The target was a YHS domain-containing protein from Hyphomicrobiales: MSLVKQSRRFVLAGLAMGLAAAALPSQAAEDVSFNTTYGLALRGFDPVGYFTENRAVKGLPTITTTYKGAIYEFASDANKATFLANPEKYVPQFGGFCAWATSQGYKADIDPHAFAVNDGKLYVNFSSFFRDKFHEDLKNNTAKAEANWAKVRTLTEIAR

The starting design was a 91-residue minibinder: MEISEKQEKKIDELLELLEEEDPEVEEVLEELLDYAIEVAEEGKSEEEVREKAKKLVEKVKEKVELSEEREIQIIRNLSFFISIIAQVLRQ

The site had two parts. The target's N-terminal stretch, including Leu3, Val4, Ser7, Arg8 and Val11, lay against the binder's first and second helices. The binder's first and fourth helices covered an aromatic patch of target Trp100, Tyr106, Phe126, Phe129 and Phe130, bordered by Lys133 and a loop carrying Glu157, Ala159 and Arg160.

All structures and outcomes here were computed, with nothing measured in an assay. Each candidate carried mutations in the binder and was compared with the best design so far, called the reference.

The first candidate carried Glu30→Asn in the second helix, where the glutamate had only grazed target Leu3 and Gln6. With this mutation, predicted affinity slipped, and the starting design remained the reference. Asn30 made no lasting contact, and the binder shifted, drawing its Glu8 and Ile11 off target Val4 and breaking the salt bridge to target Arg8. The cost may therefore have been indirect.

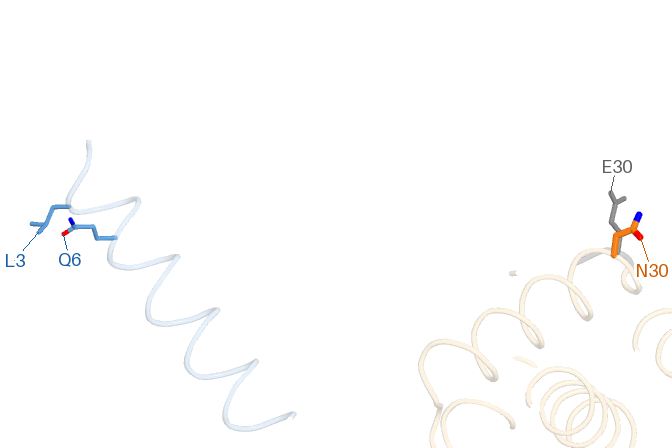
Glu30→Asn beside target Leu3 and Gln6, with the old side chain in gray, the new one in orange and target residues in blue. Only one of the repeated predictions is pictured each time, with dashes for its possible hydrogen bonds; only those that persist from model to model count as bonds in the text.

Arg76→Lys and Ser83→His came together in the fourth helix. Arg76 had rested against target Phe126 and hydrogen-bonded to its backbone, while Ser83 had touched target Ala159. This candidate outperformed the reference in the prediction and took its place. Lys76 stayed against Phe126 without the hydrogen bond, and His83 reached target Arg160 as well as Ala159. The larger histidine may have covered the loop better, although neither mutation was tested alone.

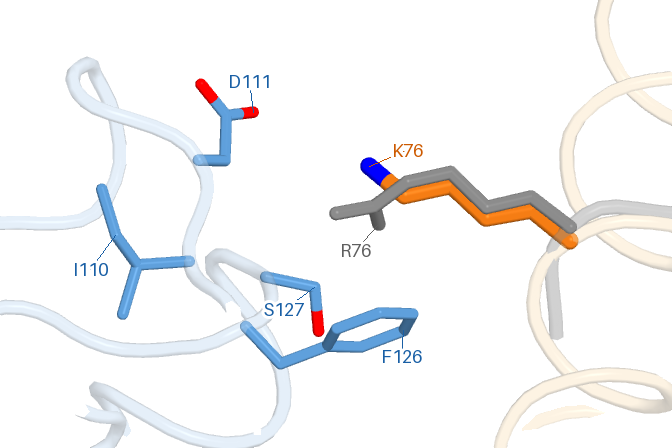
Arg76→Lys with target Ile110, Asp111, Phe126 and Ser127.

Gln7→Lys and Leu17→Met altered the first helix. Gln7 had no regular partner, whereas Leu17 lay against target Trp100, Phe129 and Lys133. Given this pair, the binder was expected to bind about as well as before, and neither mutation was kept. Met17 added target Phe130 to its contacts, but the binder moved and its Glu8 left the target's N-terminal helix. Gain and loss may have cancelled.

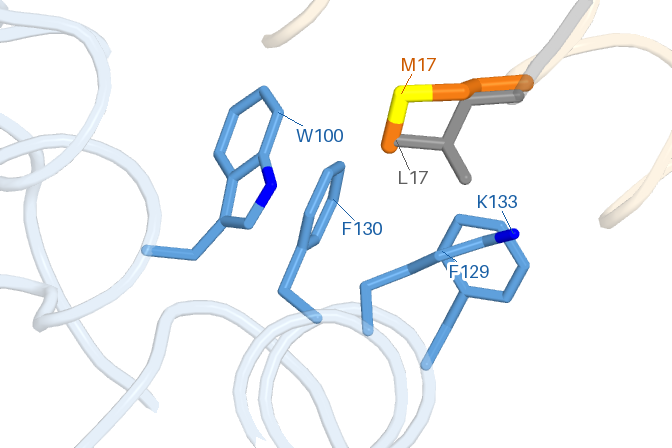
Leu17→Met with target Trp100, Phe129, Phe130 and Lys133.

Leu17→Gln replaced the same leucine, together with Ala86→Ser at a fourth-helix position without a stable contact. Modelled affinity fell sharply. Gln17 retained only target Trp100, and Ser86 merely brushed target Glu157. A polar amide is costly to shield from water and probably suited the aromatic patch poorly, though the serine could have contributed.

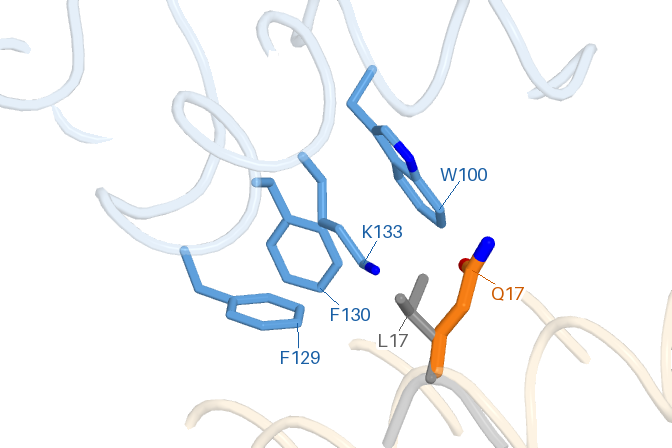
Leu17→Gln with target Trp100, Phe129, Phe130 and Lys133.

Leu17→Met was then combined with Glu20→Gln and Val88→Gln. One turn along from Leu17, Glu20 had touched target Phe129 and formed a salt bridge with Lys133, but also sat near the target's negatively charged Glu136. Val88, in the fourth helix, had leaned on target Tyr106. The candidate was predicted to outperform the reference, and all three mutations were carried forward.

Met17 again reached target Phe130, while Gln20 and Gln88 kept their packing and hydrogen-bonded to target Lys133 and Tyr106, respectively. Binder Leu14 and Ile84 gained aromatic contacts, although some packing against the target's Glu157 and Ala159 was lost. Since methionine had brought no net gain in its earlier pairing, the new hydrogen bonds and relief of charge repulsion plausibly helped, but their shares could not be separated.

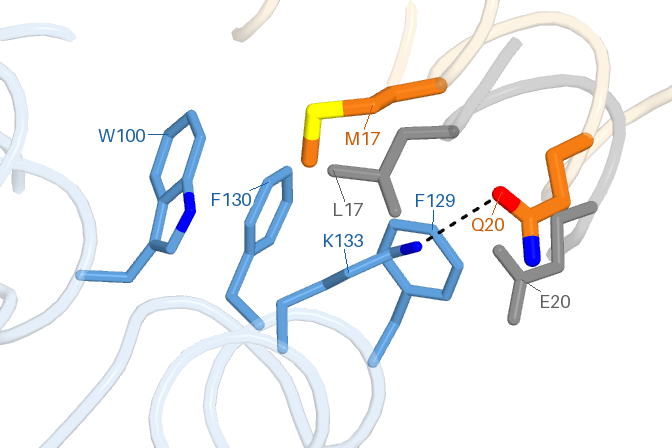
Leu17→Met and Glu20→Gln with target Trp100, Phe129, Phe130 and Lys133.

The next candidate carried Glu46→Pro, Asn77→Pro and Ile84→Val. Glu46, in the third helix, had formed a salt bridge with target Arg160. In the fourth, Asn77 had skimmed target Phe126, and Ile84 had sat against target Trp100 and Tyr106. So altered, the binder was expected to bind far worse. No reliable placement emerged, so new contacts could not be read. Proline lacks the backbone hydrogen that helices use for bonding, making helix disruption a reasonable suspect alongside the lost charge and the smaller side chain at 84.

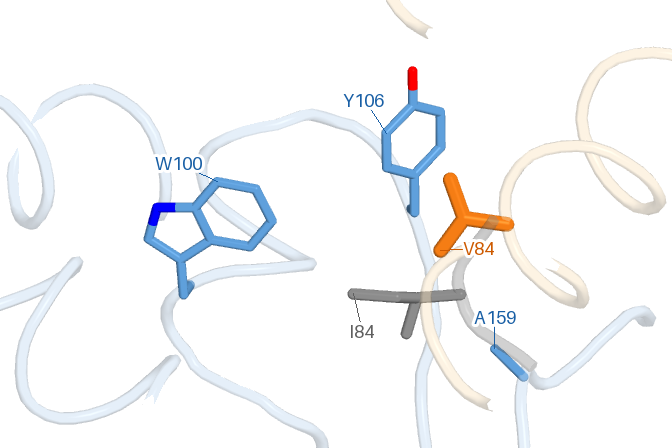
Ile84→Val with target Trp100, Tyr106 and Ala159.

Leu33→Glu, His83→Asn and Gln91→Leu spanned both parts of the site. Leu33, in the second helix, had touched target Ser7, His83 had covered target Ala159 and Arg160, and the terminal Gln91 had hydrogen-bonded to the backbone of target Gly105. With these mutations, computed affinity dropped steeply. In a shifted pose, Glu33 found no steady partner, Asn83 kept only Ala159, and Leu91 traded the hydrogen bond for contact with target Tyr106. Placing a charge near the target's largely hydrophobic N-terminal helix may have compounded those losses.

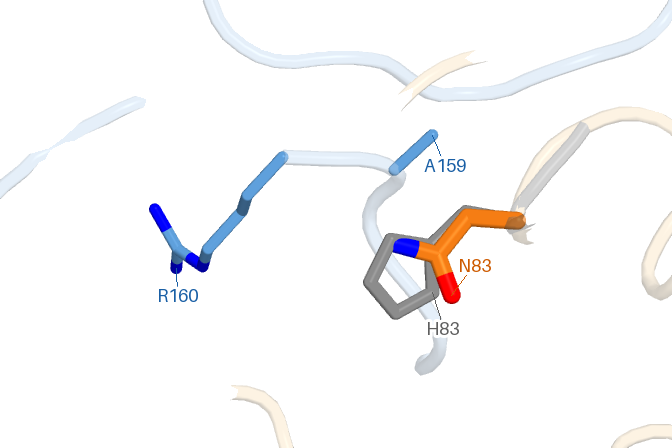
His83→Asn with target Ala159 and Arg160, the old binder superimposed on the new pose.

Glu2→Asp, Leu14→Met and Ile84→Asp followed. Glu2, in the opening loop, had no persistent contact in the reference, but Leu14 in the first helix and Ile84 in the fourth both met target Trp100 and Tyr106. The candidate fell far short of the reference in the prediction and could not be placed with confidence. Aspartate at 84 seemed the likeliest cause, because burying a carboxylate against aromatic rings is unfavorable, but it was not tested separately.

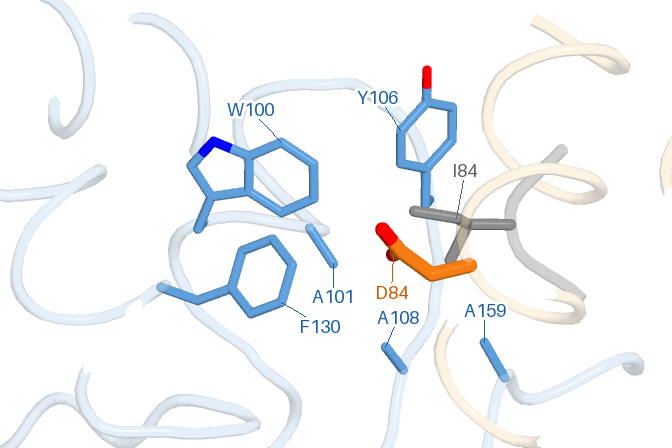
Ile84→Asp, overlaid on the earlier design's pose, with target Trp100, Ala101, Tyr106, Ala108, Phe130 and Ala159.

Another candidate combined Glu27→Ala, Glu46→Gly and Arg90→Asn. Glu27, in the second helix, had no consistent partner, while Glu46 and the fourth helix's Arg90 had formed salt bridges with target Arg160 and Glu157, respectively. Given these mutations, the binder was predicted to bind much more weakly, and its position became uncertain. Removing both charges that paired with the target loop could explain this, as could glycine loosening the third helix.

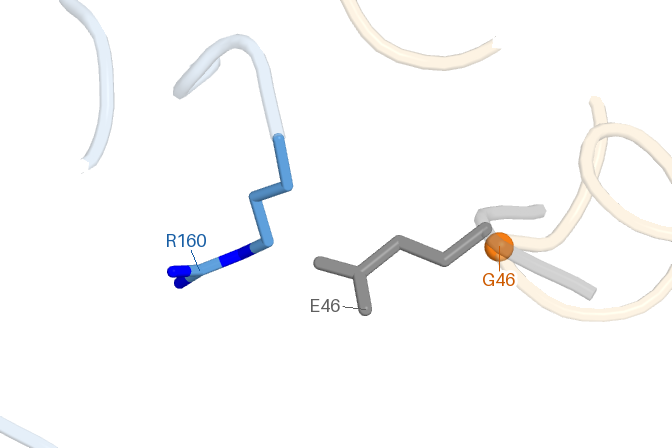
Glu46→Gly, overlaid on the earlier design's pose, with target Arg160.

Phe80→Val was made alone, at a fourth-helix position whose ring had contacted target Ala108, Phe126, Phe130 and Ala159. Predicted affinity plunged, and no dependable pose remained. Valine was probably too short to span the aromatic patch and the neighboring loop as phenylalanine had, and its branching near the backbone is also less favorable in a helix.

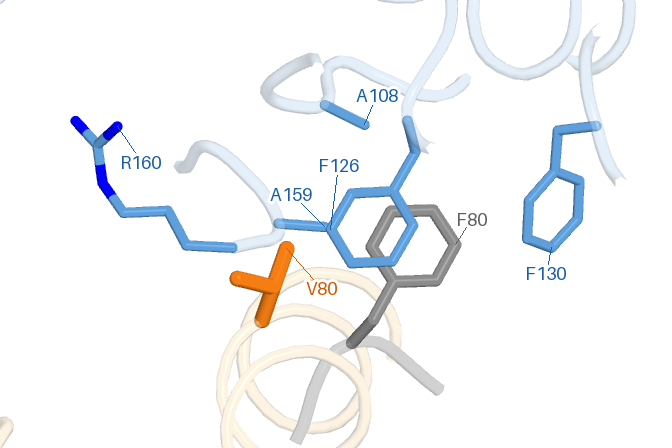
Phe80→Val, overlaid on the earlier design's pose, with target Ala108, Phe126, Phe130, Ala159 and Arg160.

Lys76→Glu reversed the charge of a side chain lying against target Phe126. In the modelling, this binder underperformed the reference by a wide margin and had no trustworthy placement. Both arginine and lysine had been accommodated here, suggesting a preference for a long, positively charged side chain, which the Phe126 contact alone did not fully explain.

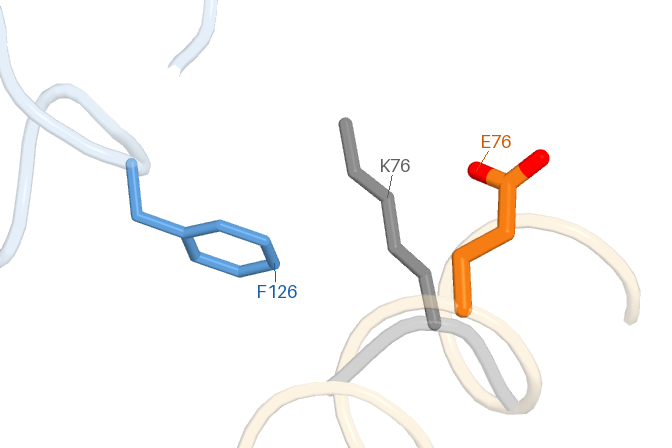
Lys76→Glu, overlaid on the earlier design's pose, with target Phe126.

Glu21→Leu changed a first-helix residue that had rested on target Phe129. With leucine there, the binder was expected to bind better, and it became the reference. Leu21 touched the same ring, so the gain probably came from a better chemical match: a hydrophobic side chain can cover an aromatic surface without the cost of pulling water away from a charge.

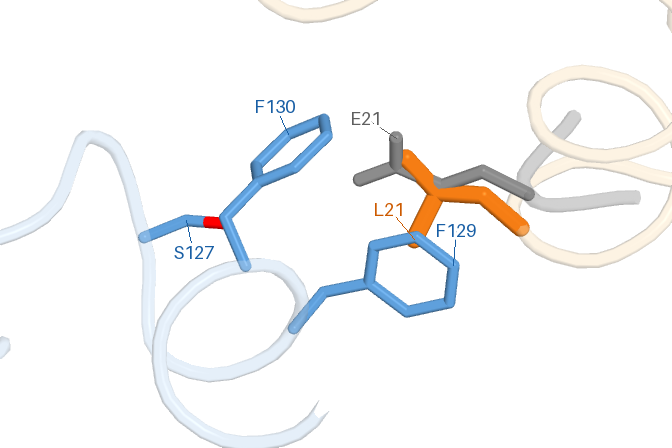
Glu21→Leu with target Ser127, Phe129 and Phe130.

Ile37→Val, Glu41→Ala and Lys76→Leu were tried next. In the second helix, Ile37 had met target Val11 and Glu41 had lightly touched target Val11 and Leu15, while Lys76 still lay on target Phe126. Computed affinity declined severely, leaving no clear binding arrangement. This fitted a need for positive charge at 76, although shortening the two second-helix side chains might also have mattered.

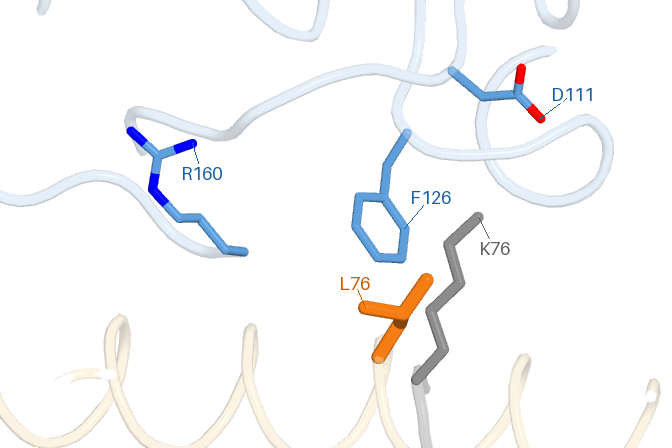
Lys76→Leu, overlaid on the earlier design's pose, with target Asp111, Phe126 and Arg160.

Glu8→Gln neutralized a first-helix residue that had contacted target Val4 and formed a salt bridge with target Arg8. The candidate was predicted to perform much like the reference and was not adopted. Gln8 held no steady contact, and as the binder shifted, its Ile11 and Leu33 left Val4 and its Asp12 lost a hydrogen bond to target Ser2. These contacts apparently contributed little on balance.

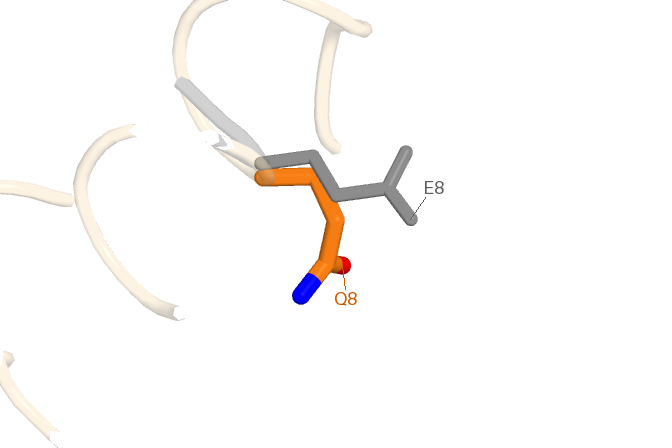
Glu8→Gln, the old binder superimposed on the new pose, with no target residue near enough to draw.

Met1→Val altered the binder's first residue, which had made only glancing contact with target Val11 and Leu12. Given valine, the binder was expected to bind much as before, so the reference stood. Val1 brushed target Leu15, and a shift again took binder Glu8 and Ile11 off target Val4. Such losses seemed tolerable, which left the earlier Glu30→Asn result without a clear explanation in the contacts.

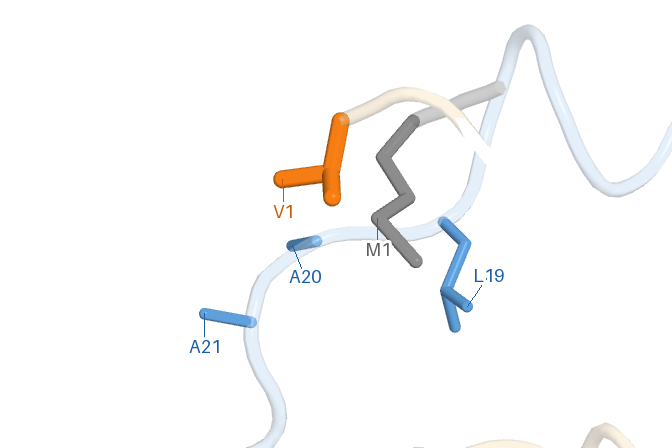
Met1→Val with target Leu19, Ala20 and Ala21, the old binder superimposed on the new pose.

Ile3→Phe was paired with Asp12→Tyr. Ile3, in the opening loop, had grazed target Arg8, and Asp12, in the first helix, had touched target Val4 and hydrogen-bonded to target Ser2. Predicted affinity was roughly preserved, and the pair was not kept. Phe3 had no stable partner, while Tyr12 retained only Val4. The pose moved, costing a few contacts in both parts of the site, yet this end of the binder again appeared permissive.

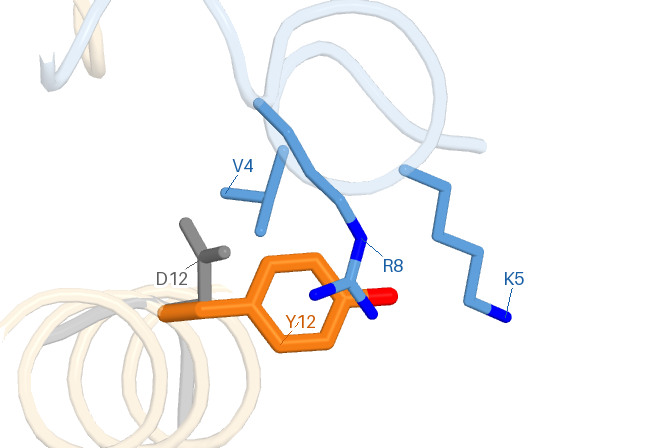
Asp12→Tyr with target Val4, Lys5 and Arg8, the old binder superimposed on the new pose.

The best design overall carried Leu17→Met, Glu20→Gln, Glu21→Leu, Arg76→Lys, Ser83→His and Val88→Gln. Its interface was modelled with confidence, and it was predicted to bind far better than the starting design: MEISEKQEKKIDELLEMLEQLDPEVEEVLEELLDYAIEVAEEGKSEEEVREKAKKLVEKVKEKVELSEEREIQIIKNLSFFIHIIAQQLRQ

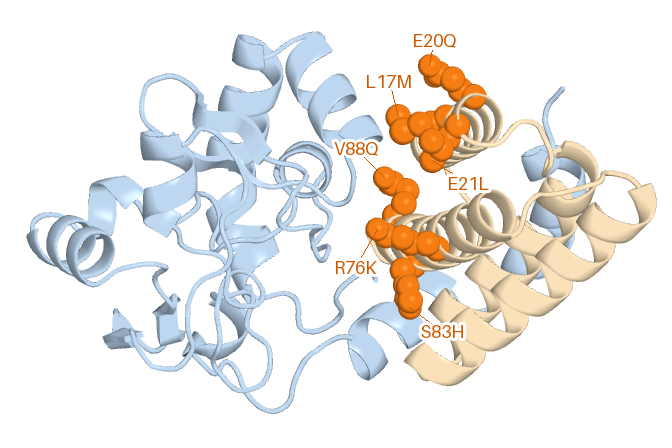
The whole final complex, with the target in pale blue, the binder in pale orange and side chains that differ from the start as orange spheres.

The predictions favored a binder that covered the target's aromatic patch with sizeable hydrophobic side chains. The clearest evidence, from single mutations, supported a large ring at binder position 80 and leucine over glutamate at 21, with Leu14, Met17, Phe81 and Ile84 completing that surface. Around it, the favored designs had a long, positive side chain at 76, histidine at 83 and hydrogen-bonding glutamines at 20 and 88, though those last three were only introduced in combinations. They also retained binder Glu46 and Arg90 opposite target Arg160 and Glu157.

The predictions argued against valine at binder position 80, glutamate at 76 and, more mildly, asparagine at 30. With less certainty about individual causes, they also disfavored glutamine at 17, acidic residues at 33 or 84, and proline or glycine in the helices. Binder positions 1, 3, 8 and 12, facing the target's N-terminal stretch, accepted the mutations tried but offered no predicted gain.